# Fitting a nanobody to a helical face of a Priestia DUF5082 family protein

The target, a DUF5082 family protein from Priestia: MFDELLVKMLTNNVSHLEEEMALNNKKIMQLQSAHDEISLEQEELMNNANLVNNPQLSSESWAGKYATEFSENRSKLEHAFKEIGNNQVEKVLQTIETKITYLQNQNRSLGESISSVNNRINQLNIEKE

The starting nanobody (VHH): QVQLQESGGGLVQAGGSLRLTCALSERSLSLRALGWFRQPPGKEREFVASLNLLDGSLHYTDSVKGRFTISRDNAENTLYLQMNSLKTEDTAVYYCAAGRGLYTTDISRMRYWGQGTQVTVSS

The site lay on the target's helices and was rich in acidic residues. At the start, binder R32 in CDR1 formed salt bridges with target E90 and E97. In CDR3, R109 paired with target D36, and R100 and R111 with target E43.

Residues belong to the binder unless marked as the target's, and numbering is sequential, not by an antibody scheme. Each mutant was compared with the parent sequence, the best design up to that point. The structures and binding effects, however plausible, were computed and not measured.

## S28P

S28 in CDR1 only grazed target N86. The proline mutant came out behind in the prediction and could not be placed reliably on the target. Proline restricts the backbone and may have disturbed the loop.

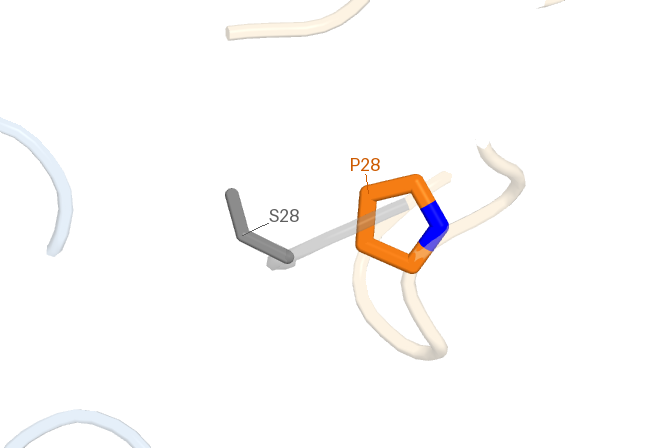
S28P laid onto the parent's pose, with the old side chain gray and the new one orange; target residues, blue in other close-ups, were too distant to draw. In every panel, a dashed line is a polar contact in that particular model; the text goes by what most predictions agree on, which may be fewer bonds.

## D55L/Y103L

D55 in CDR2 brushed target Q104, and Y103 in CDR3 rested on target Q32. This mutant was expected to be a stronger binder and became the parent sequence.

L55 packed against target I100 and Q104, while L103 met target D36 through packing and a backbone hydrogen bond. L29 lost its contacts with target Q42, E43 and M46. Leucine probably suited the nonpolar target I100 better than a carboxylate did, although this mutant alone could not apportion the gain.

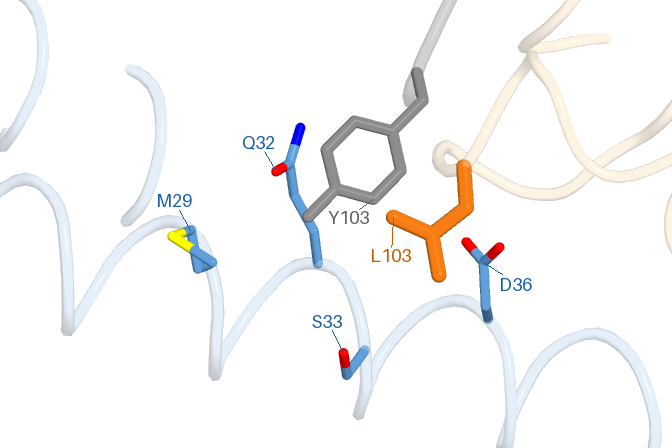
Y103L with target M29, Q32, S33 and D36.

## L54M/R109P

L54 in CDR2 lay against target E97 and I100, and R109 formed a salt bridge with target D36. The mutant came out far behind in the prediction, without a dependable pose. Proline may have distorted CDR3, methionine may have fitted poorly, or both.

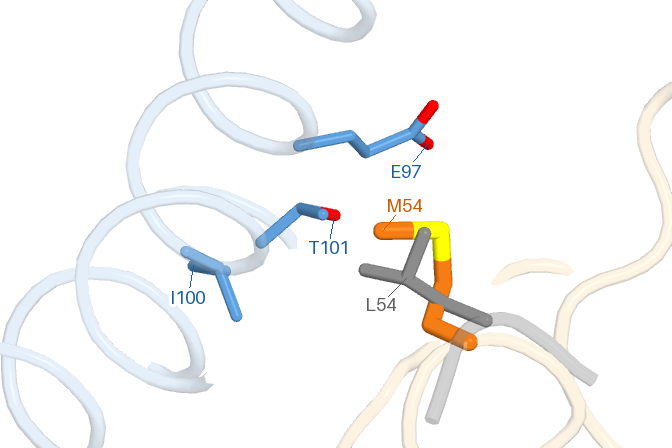
L54M with target E97, I100 and T101.

## L29S

L29 in CDR1 now had no consistent contact with the target. With serine there, the design came out ahead in the prediction, and the change was kept. R32 gained packing on target E97 but lost its contact with target H35 and its salt bridge to target E90. S29 itself made no steady contact, so the contacts offered no clear explanation.

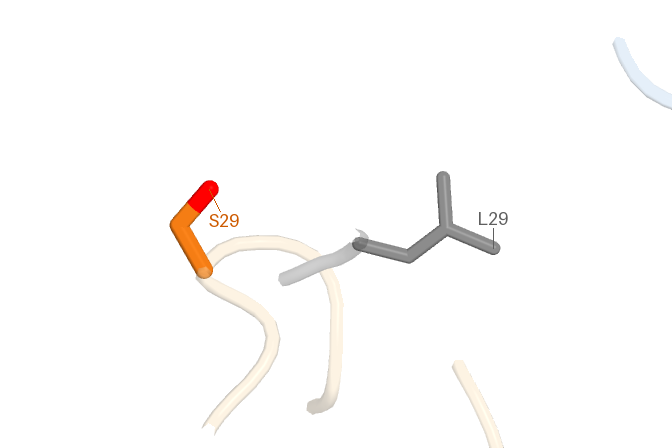
L29S, with the old binder laid onto the new pose and no target residue near enough to draw.

## L55D

This change restored aspartate where L55 covered target I100 and Q104. The mutant was expected to be a weaker binder. D55 touched target Q104 and hydrogen-bonded to it, but no longer packed on target I100. Made alone, the reversal suggested that covering this nonpolar side chain was worth more than the polar bond.

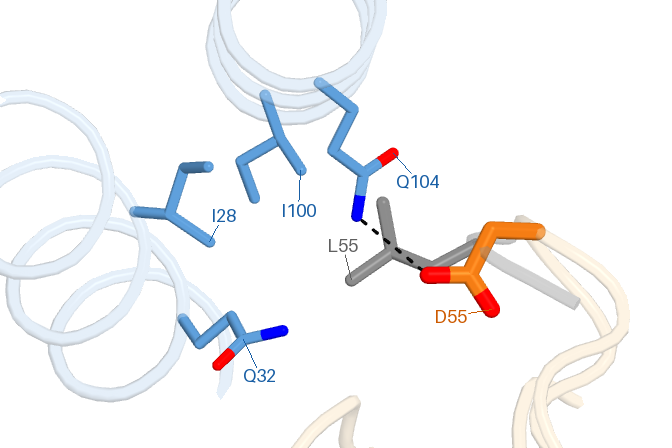
L55D with target I28, Q32, I100 and Q104.

## R100F

In the parent sequence, R100 hydrogen-bonded to target Q42. The phenylalanine mutant came out about level in the prediction and was not retained. F100 only skimmed target H35, S39 and E43, and the salt bridge from R109 to target D36 disappeared. Neither lost polar contact appeared essential.

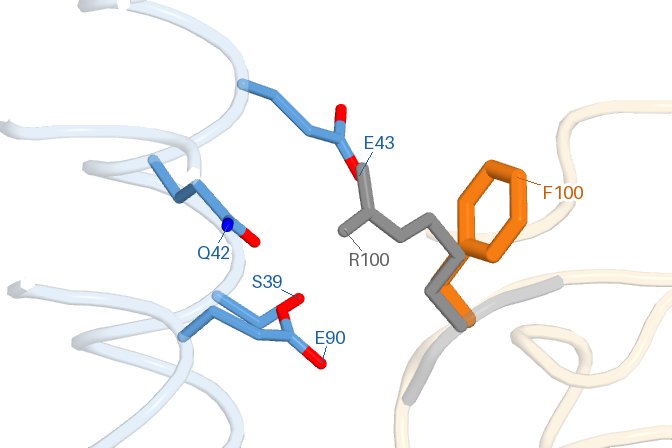
R100F with target S39, Q42, E43 and E90.

## R109H

R109 both packed against target D36 and paired with its charge. Histidine left predicted binding essentially unchanged, so arginine stayed. H109 lay against target D36 and L40, while R100 gained a salt bridge to target E90. These contacts may have offset the lost ion pair, or that pair may have contributed little.

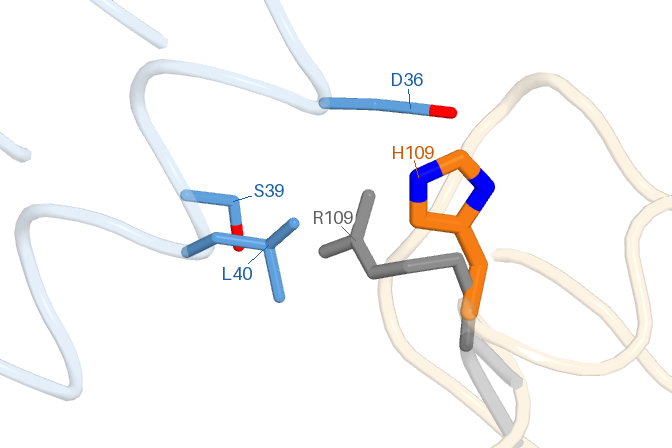
R109H with target D36, S39 and L40.

## L54T/R100S

L54 sat against target E97, I100 and T101, and R100 hydrogen-bonded to target Q42. The mutant was expected to be a much weaker binder and had no reliable pose. Threonine would cover less of the helix than leucine, a plausible cause, but R100S was never tested alone and could have contributed.

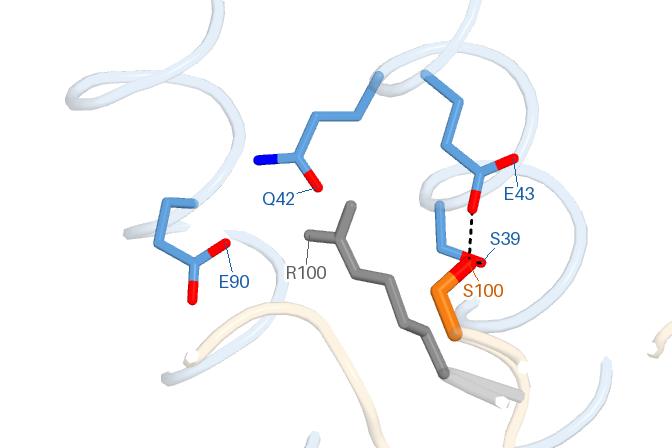
R100S with target S39, Q42, E43 and E90.

## N52R/R111T

N52 in CDR2 lightly touched target Q32, while R111 packed on target E43 and formed a salt bridge with it. The prediction put this mutant far behind, and its placement was uncertain. Crowding by the long arginine or loss of the ion pair could have been responsible.

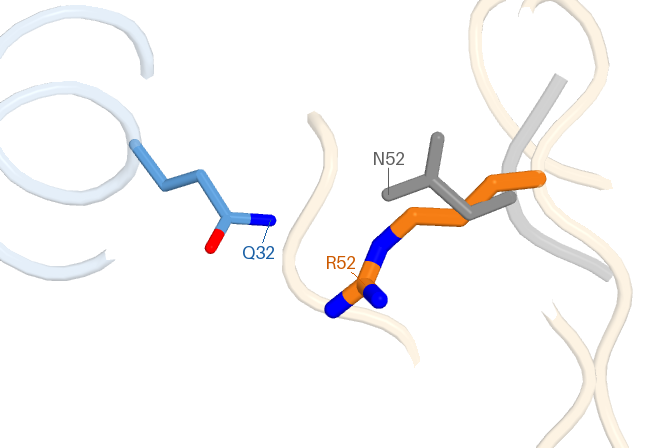
N52R laid onto the parent's pose, with target Q32.

## L55Y

L55 rested on target I100 and Q104. With tyrosine in its place, the design was expected to be a weaker binder. Y55 kept both partners, reached target T101 and hydrogen-bonded to the backbone of target E97. However, L54 lost contact with target I100, and R109 lost its salt bridge. The larger ring seemed to gain contacts at its neighbour's expense.

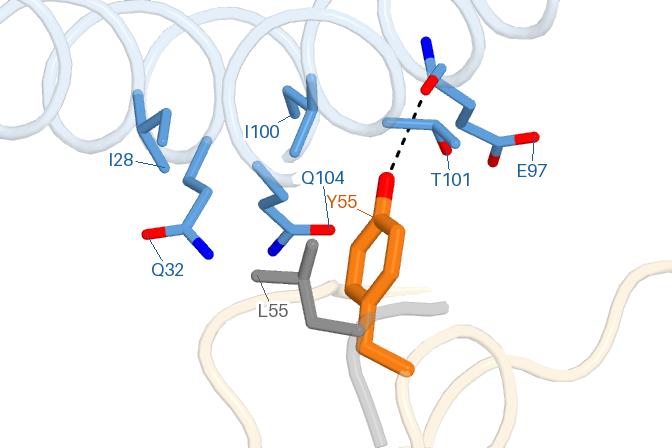
L55Y with target I28, Q32, E97, I100, T101 and Q104.

## R109K

Lysine replaced the arginine that packed and formed an ion pair with target D36. The prediction was roughly a tie, and the parent sequence stood. K109 kept only the packing, and R100 again gained a salt bridge to target E90. As with histidine, the ion pair at position 109 appeared replaceable.

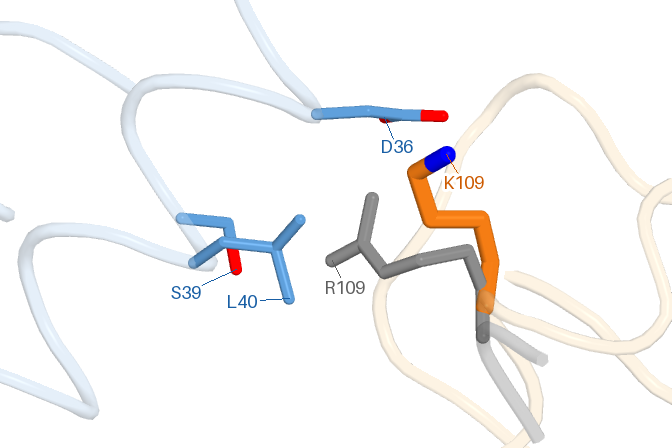
R109K with target D36, S39 and L40.

## L55D/L103S

L55 contacted target I100 and Q104. L103 lay across target Q32, S33 and D36, with its backbone hydrogen-bonded to the last. The mutant came out behind in the prediction.

D55 hydrogen-bonded to target Q104, and S103 kept the backbone bond while adding a hydrogen bond to target D36. Packing was lost at both positions and between L54 and target I100, and the polar bonds apparently did not compensate. Because L55D was unfavourable alone, the effect of serine remained unknown.

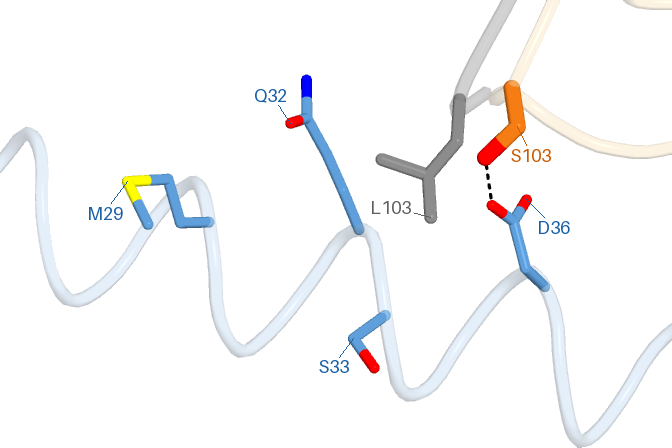
L103S with target M29, Q32, S33 and D36.

## G101L

G101 in CDR3 made only glancing contact with target D36. The leucine mutant came out ahead in the prediction and became the parent sequence.

L101 packed against target D36 and L40. N52 gained a hydrogen bond to target Q32, and L103 traded packing on target D36 for target M29 while keeping its backbone bond. Leucine probably filled space that glycine had left open, and it may also have steadied the loop.

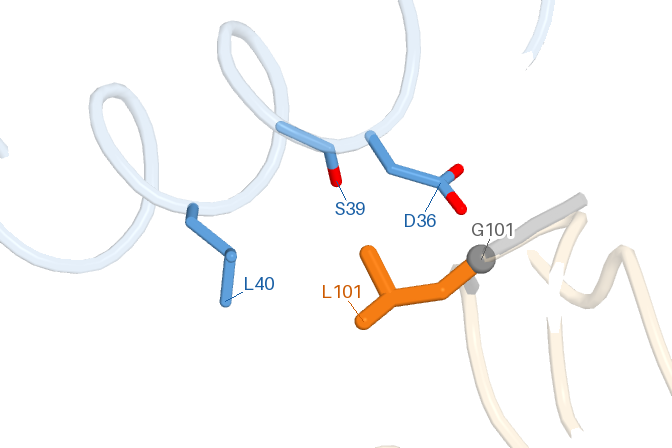
G101L with target D36, S39 and L40.

## L54I/L103W

L54 touched target E97, I100 and T101. L103 spanned target M29, Q32 and S33, with a backbone bond to target D36. This mutant was expected to be a far weaker binder.

I54 packed only on target E97 and W103 only on target Q32, though the backbone bond survived. R109 lost its packing on target D36, whereas L55 reached target I28 and R32 regained its salt bridge to target E90. Both new side chains were hydrophobic, which pointed to a mismatch of shape at one or both positions.

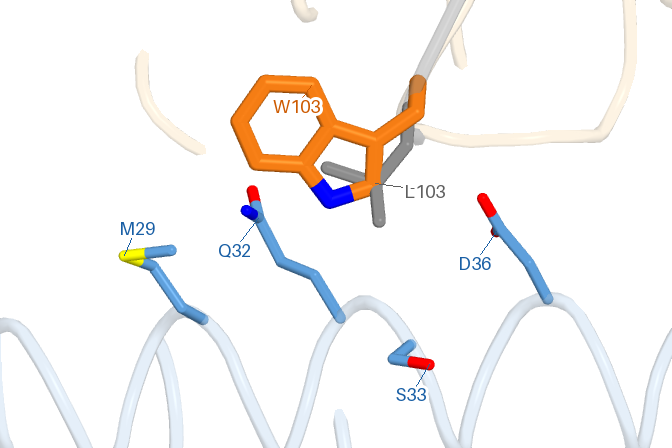
L103W with target M29, Q32, S33 and D36.

## L55Y/L101V

L55 covered target I100 and Q104 and now made a backbone hydrogen bond to the latter, while L101 lay on target D36 and L40. The mutant fell behind in the prediction.

V101 kept the same partners. Y55 retained the packing but hydrogen-bonded to the backbone of target E97 instead. L54 again lost target I100, R32 lost packing on target E97, and N52 lost its hydrogen bond. The resemblance to L55Y alone suggested that tyrosine contributed, leaving the effect of valine unresolved.

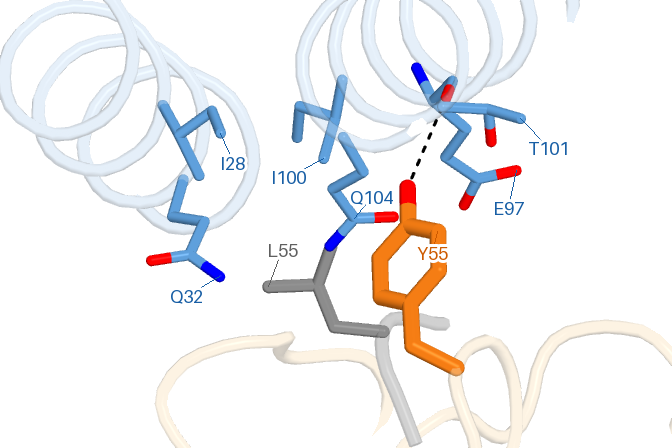
L55Y with target I28, Q32, E97, I100, T101 and Q104.

## The resulting design: L29S/D55L/G101L/Y103L

The best design came out far ahead of the starting nanobody in the prediction, with moderate confidence in its modelled interface.

Its sequence: QVQLQESGGGLVQAGGSLRLTCALSERSSSLRALGWFRQPPGKEREFVASLNLLLGSLHYTDSVKGRFTISRDNAENTLYLQMNSLKTEDTAVYYCAAGRLLLTTDISRMRYWGQGTQVTVSS

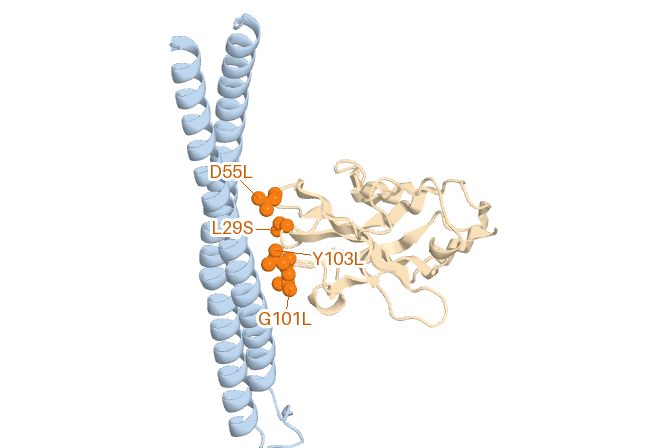
The final complex, with the target pale blue, the binder pale orange and the side chains that differ from the start as orange spheres.

## What the target wanted from a binder

Although the site was acidic, the predictions favoured leucines covering its nonpolar patches. In CDR2, L54 and L55 shared the surface around target I100. In CDR3, L101 reached target L40, L102 lay on target Q32 and H35, and L103 extended to target M29, while the backbones of L102 and L103 hydrogen-bonded to target D36. Single changes supported leucine at 55 and 101, and serine over leucine at 29, off the interface. The evidence for 54 and 103 came only from paired changes, and 102 was never varied.

Around this core, the favoured design kept salt bridges from R32 to target E97 and from R111 to target E43, plus a hydrogen bond from N52 to target Q32, though none of these residues was changed alone. Position 109 tolerated histidine or lysine, and 100 tolerated phenylalanine.

The predictions disfavoured aspartate or tyrosine at 55 and proline at 28. They went most heavily against N52R/R111T and every pair of changes that replaced L54.